Biochemist: A leucine on one of the target's helices lies amid the binder's hydrophobic side chains. The target is an FCD domain-containing protein from Solirubrobacter, possibly just one domain of it, and the binder is a 64-residue minibinder.

Target: MSVSRSTSHSLRELRDDGGLDQTLQNLLRALTLNLELRSRYRVFEFEATQDGHDDTARMFRDVRAVQDEQIDRLRAALQLHLGAAGESHAL

Starting binder: SQMYEDMFKTFGEVVESAVAKGRSADEAVDLLKKIVRNMDLREENRRIALQALSDVKEEMRRRQ

Structural biologist: That is target L28. Every structure and effect on binding here is a computed prediction, with no experiment behind it.

Biochemist: The starting binder is our working design. Its L31, in helix 2, rests against target L24. Is binding up, down or flat after L31->F?

Structural biologist: Predicted to go down. The ring reaches target L20 and L82 as well as L24, so the contacts don't explain the loss. Its bulk may fit poorly.

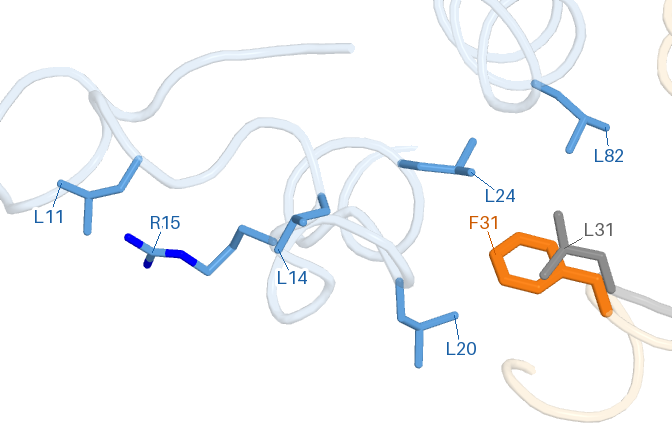
L31->F near target L20, L24 and L82, with the old side chain gray, the new one orange and target residues blue. Only one of the repeated predictions is pictured each time, with dashes for its possible hydrogen bonds; the text follows the consensus of the predictions, so the two can differ.

Biochemist: In helix 1, binder E13 forms a salt bridge with target R75 and a backbone hydrogen bond to Q79, while binder V14 touches target L78 and Q79. Is E13->Y + V14->P a gain, a loss or neutral?

Structural biologist: A large predicted loss, with no reliable placement of the binder. Proline probably disrupts the helix, though losing the charge could also matter.

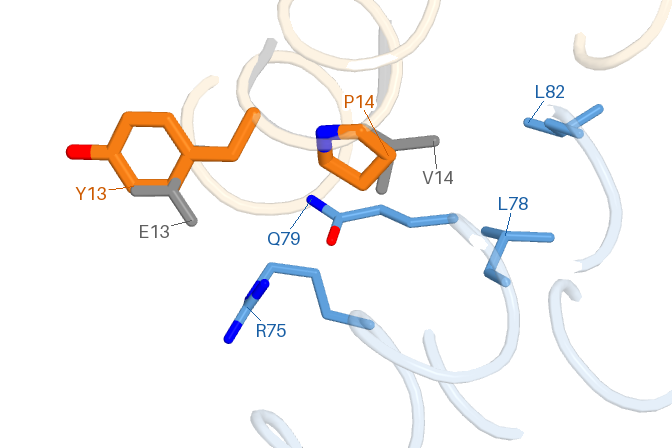
E13->Y + V14->P laid onto the earlier pose, beside target R75, L78 and Q79.

Biochemist: Binder D6 pairs with target R38 and R42, and binder loop residue D40 grazes target R29. Does D6->E + D40->T undermine the working design?

Structural biologist: No, predicted binding keeps pace. Glutamate retains both salt bridges and threonine makes no lasting contact, so either acid seems to serve at position 6. Ties aren't carried forward.

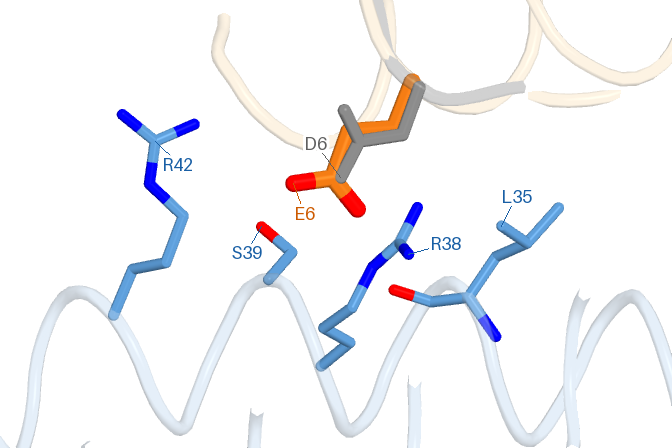
D6->E beside target R38 and R42.

Biochemist: Binder M7, in helix 1, lies against target L35, and binder V14 against target L78 and Q79. Is M7->K + V14->I worth it?

Structural biologist: Not for binding; little change is expected. Lysine only brushes target T32, L35 and E36, while isoleucine adds target R75. Binder R42 gains a salt bridge to target E36, and binder F11 leaves target L28. These shifts may cancel.

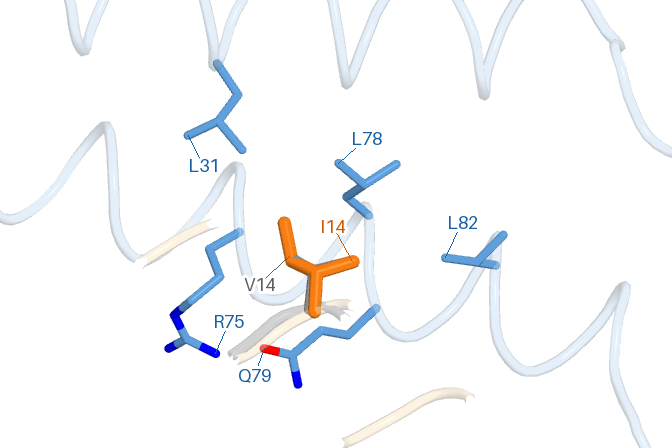
V14->I beside target R75, L78 and Q79.

Biochemist: Binder T10, in helix 1, nestles against target L31, L35 and R75. Up, down or flat after T10->W?

Structural biologist: Down, by prediction. Tryptophan trades target L31 for I71. Binder F11 picks up that leucine, but binder E13 loses its hydrogen bond to target Q79. The large ring may displace the helix.

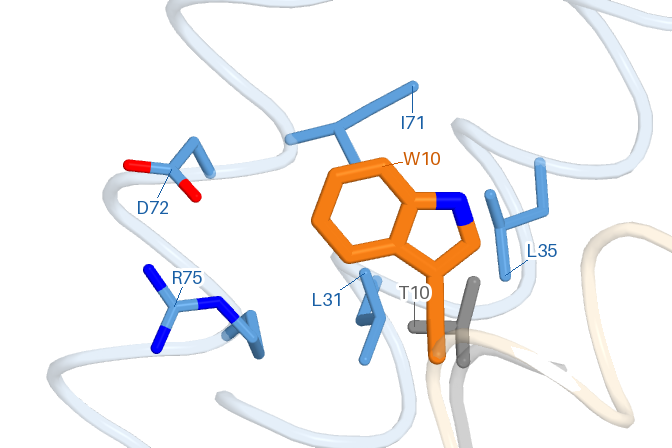
T10->W among target L31, L35, I71 and R75.

Biochemist: Binder K34, in helix 2, touches target L20. How would you label V14->I + K34->E, which also replaces the valine by target L78: gain, loss or neutral?

Structural biologist: Neutral for modelled binding. Isoleucine again adds target R75, binder R23 meets target G86, and glutamate finds no stable partner. The lysine's contact looks dispensable.

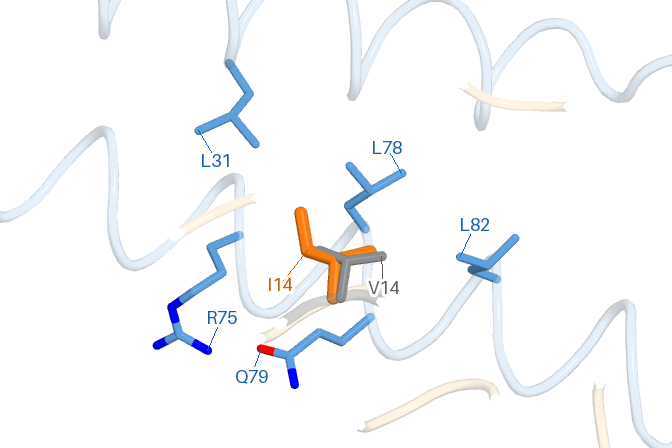
V14->I near target L31, R75 and L78.

Biochemist: Binder L32, in helix 2, spans target L28 and L82. Does L32->I undermine that arrangement?

Structural biologist: Yes, binding is predicted to weaken. Isoleucine keeps only target L28. Although binder M39 gains target L33, binder T10, F11 and V14 lose target R75, L28 and Q79, respectively. Branching nearer the backbone may disturb how both helices sit.

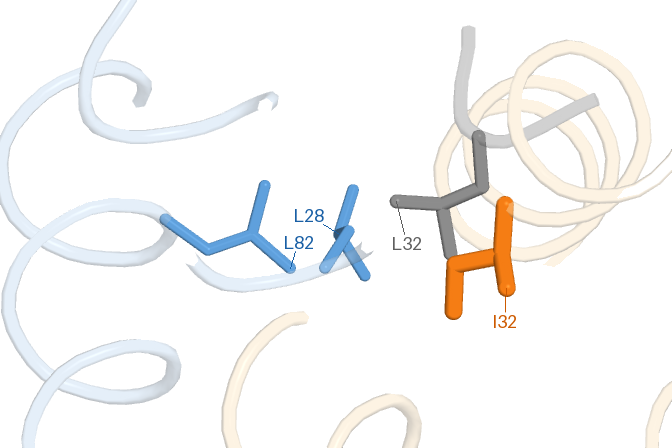
L32->I beside target L28 and L82.

Biochemist: Binder M3, early in helix 1, leans on target E36, and binder V14 on target L78 and Q79. Is M3->L + V14->K worth making?

Structural biologist: Probably not; predicted binding falls sharply, and no trustworthy pose emerges. Burying a charge near target L78 and R75 is a plausible cause, but this round doesn't separate the mutations.

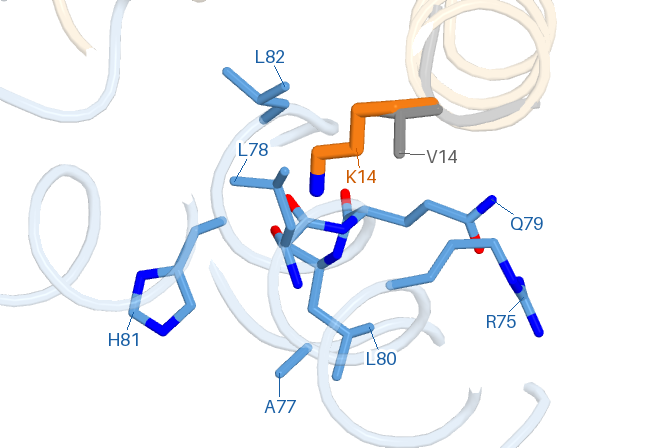
V14->K laid onto the earlier pose, near target R75, L78 and Q79.

Biochemist: Take V14->I + K34->L, at the positions touching target L78 and Q79, and target L20. Up, down or flat?

Structural biologist: Flat, in the prediction. Isoleucine adds target R75, and leucine meets target L14 instead of L20. Exchanging one peripheral contact for another apparently changes little.

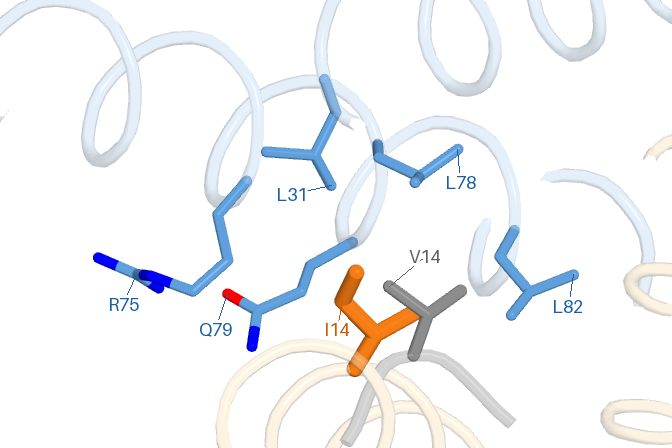
V14->I with target R75, L78, Q79 and L82.

Biochemist: Binder R23, in the loop after helix 1, hydrogen-bonds to the backbone of target G83. Gain, loss or neutral for R23->A?

Structural biologist: Computed as neutral. Alanine merely skims target G86, and binder I35 gains target L20. The arginine's bond seems to contribute little.

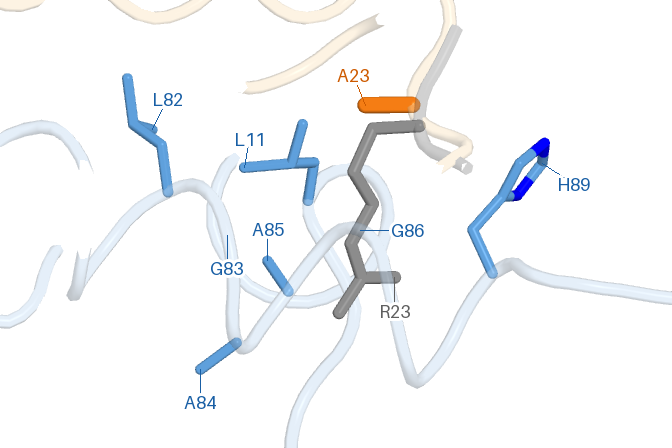
R23->A near target G83 and G86.

Biochemist: Binder F11, in helix 1, sits against target L28. Does F11->Y undermine the working design?

Structural biologist: No, it builds on it: predicted binding improves, and this becomes the working design. The ring stays on target L28 while the added hydroxyl hydrogen-bonds to target T32. Gaining a polar partner without sacrificing packing probably explains it.

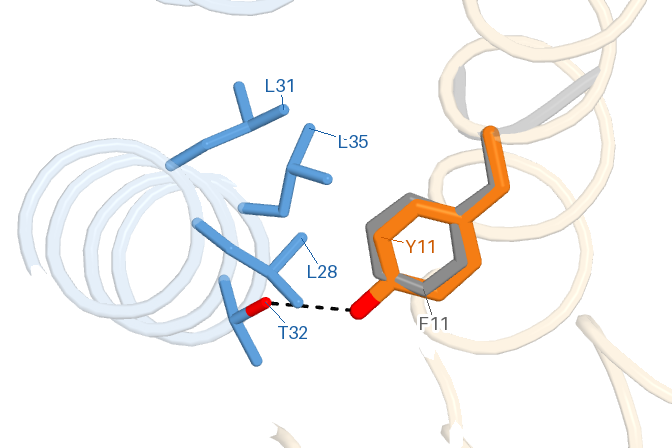
F11->Y beside target L28 and T32.

Biochemist: With binder Y11 in place, is K34->L alone worthwhile? The lysine still touches target L20.

Structural biologist: Not for binding, which is expected to stay about the same. Leucine shifts to target S10 and L14, again suggesting a tolerant position.

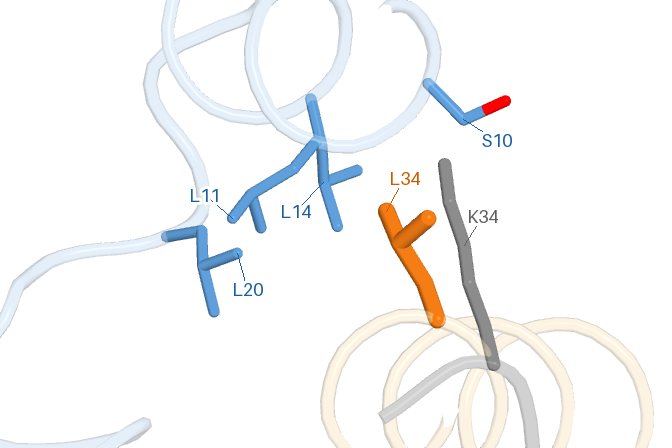
K34->L near target S10, L14 and L20.

Biochemist: Binder V14 still meets target L78 and Q79, and binder K34 target L20. Up, down or flat after V14->L + K34->E?

Structural biologist: The prediction is down. Leucine adds target R75, glutamate has no settled contact, and binder Y11 slips off target L28. K34->E was tolerated alongside V14->I, so I suspect leucine's shape, although that round lacked the tyrosine.

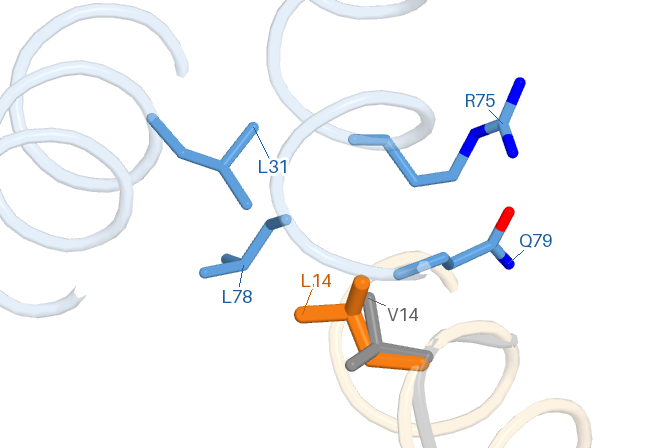
V14->L near target R75, L78 and Q79, with the old binder laid onto the new pose.

Biochemist: Binder Q2 hydrogen-bonds to target R42, and binder V36, in helix 2, just reaches target L28. Is Q2->R + V36->L a gain, a loss or neutral?

Structural biologist: Neutral, as modelled. Leucine settles against target L28 and T32, and binder L31 against target L24, but the new arginine sits near the similarly charged target R42. Repulsion may offset the extra packing.

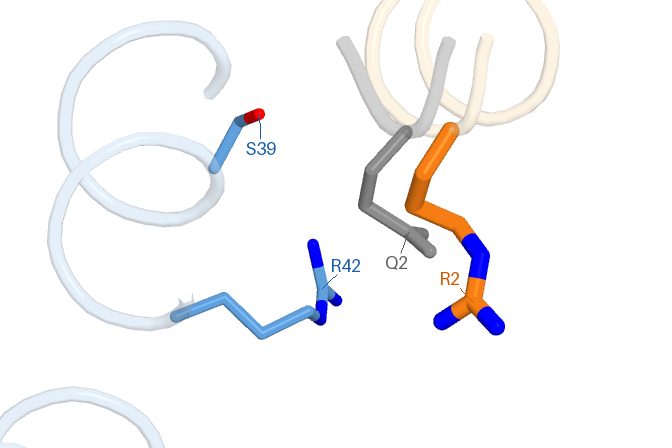
Q2->R beside target S39 and R42.

Biochemist: Binder I35, in helix 2, covers target L20, L24, Q25 and L28. The binder's own R42, in a loop, lies near the positive target R40. Does I35->S + R42->Q undermine the interface?

Structural biologist: Yes, predicted binding drops steeply. Serine scarcely reaches target L20, Q25 and L28, and glutamine only grazes target E36 and R40. Uncovering the hydrophobic patch likely outweighs any relief from repulsion.

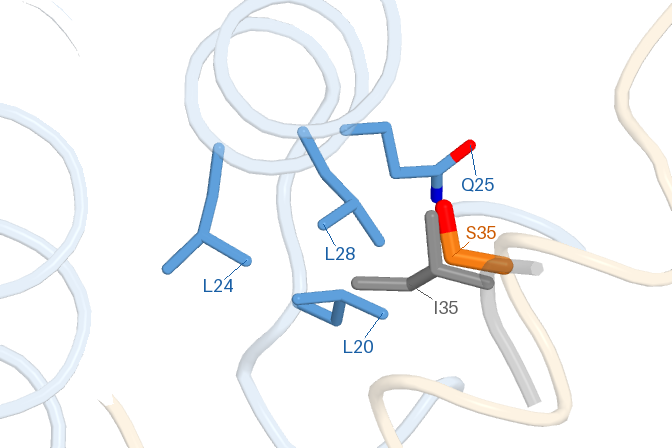
I35->S facing target L20, L24, Q25 and L28.

Biochemist: Binder M3 now touches target E36 and S39, and binder I35 covers that same patch. Is M3->N + I35->L worth it?

Structural biologist: Probably, yes. A gain is predicted, and both mutations enter the working design. Both positions keep their partners, and leucine adds a backbone hydrogen bond to target Q25. Binder N38 also touches and hydrogen-bonds to that glutamine, while binder A18 loses target L82. The new bonds may help, but neither mutation can be credited alone.

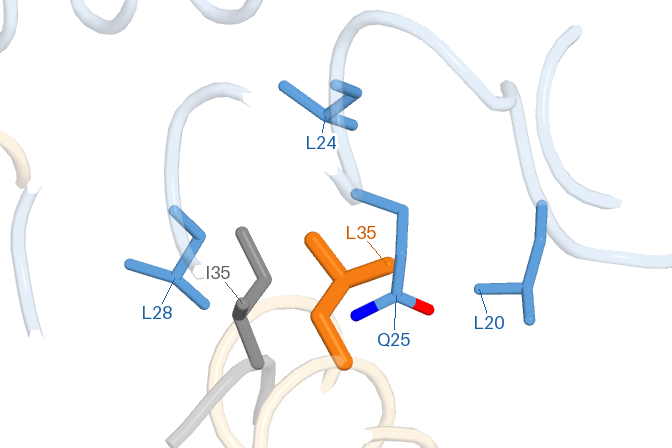
I35->L facing target L20, L24, Q25 and L28.

Biochemist: Binder Q2 rests on target R42, and the binder's new L35 on the patch around target Q25. Up, down or flat after Q2->S + L35->S?

Structural biologist: Computed binding goes down. Both serines make only glancing contact, and binder N38 lets go of target Q25. Serine at position 35 is again the likely culprit, though again it has company.

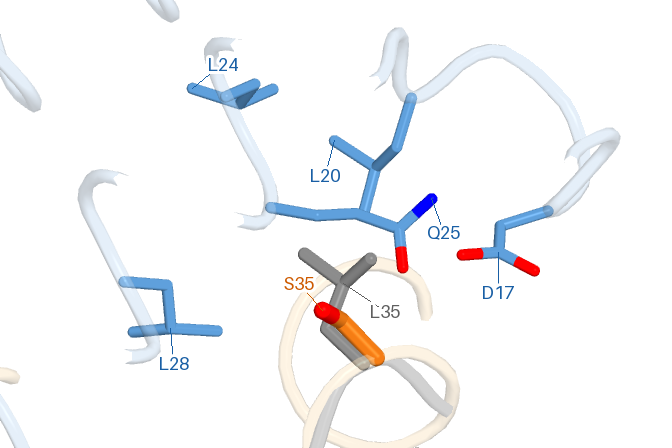
L35->S near target L20, Q25 and L28.

Biochemist: Binder R23 now only brushes target L82 and A85, while binder L35 holds the leucine patch and target Q25. Gain, loss or neutral for R23->K + L35->I?

Structural biologist: A predicted gain, making this the working design. Lysine lies against target L11 and G83, hydrogen-bonds to the backbone of target A85 and forms a salt bridge with target E87. Binder E27 pairs with target R12, and binder A18 regains target L82. Meanwhile, the hydrogen bonds to target Q25 disappear, position 35 loses target L24, and binder M39 leaves target L28. The network around the lysine may outweigh those losses, though its effect isn't isolated.

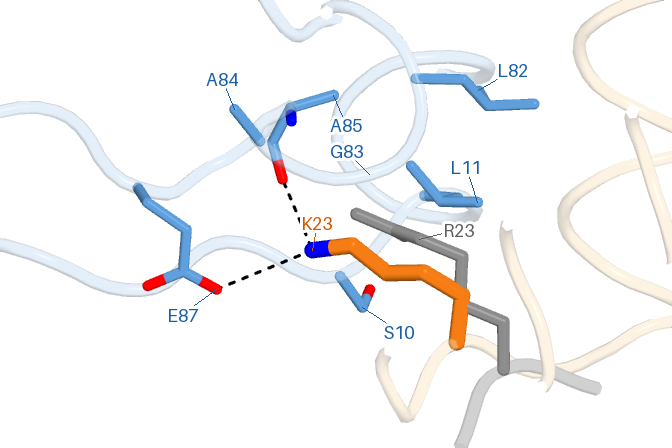
R23->K among target L11, G83, A85 and E87.

Biochemist: Does K23->Y undermine what that lysine does with target L11, G83, A85 and E87?

Structural biologist: Yes, the predicted loss is large. Tyrosine still touches target L11 and G83 and bonds to the latter's backbone, but the links to target A85 and E87 vanish. Binder K21 and E27 lose packing against target G83 and R12, and binder D30 loses its salt bridge to target R15, although binder K34 gains target L20. Since alanine was tolerated in an earlier design, the ring may be unsettling its neighbours as well as removing a charge.

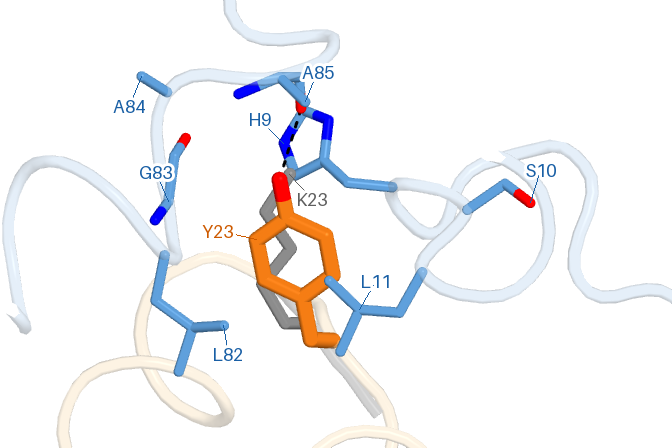
K23->Y near target L11, G83 and A85.

Biochemist: Which design ranks best overall?

Structural biologist: The one carrying M3->N + F11->Y + R23->K, with isoleucine back at position 35. Its predicted binding is far better than the start's, and its interface is modelled with confidence.

Final binder: SQNYEDMFKTYGEVVESAVAKGKSADEAVDLLKKIVRNMDLREENRRIALQALSDVKEEMRRRQ

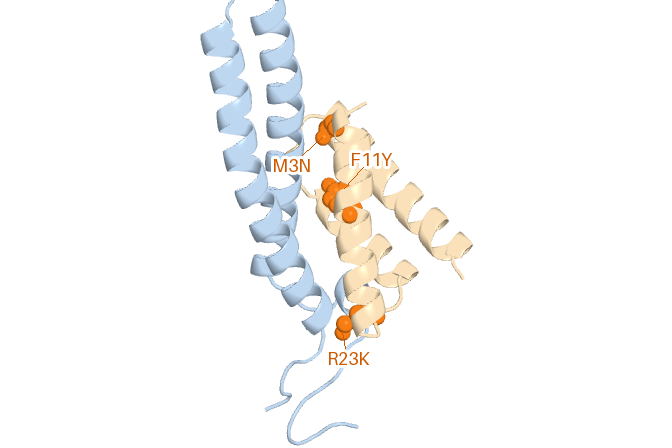
The final complex, with the target pale blue, the binder pale orange and side chains that differ from the start as orange spheres.

Biochemist: So what does this target want from a binder?

Structural biologist: The predictions favor closely fitting hydrophobic side chains over the target's leucines: binder L31 and L32, isoleucine or leucine at 35, and valine or isoleucine at 14. They prefer compact threonine to tryptophan at 10, and tyrosine at 11, where it engages both target L28 and T32.

Around that core, they favor complementary charges: an acid at binder position 6 for target R38 and R42, and lysine at 23 for target E87. The best design also sets binder E13, E27 and D30 against target R75, R12 and R15. Binder position 34 looks permissive.

They argue against aromatic bulk at binder positions 10, 23 and 31, and isoleucine at 32. With less certainty, because those mutations came in pairs, they also disfavor serine at 35 and proline, lysine or leucine at 14.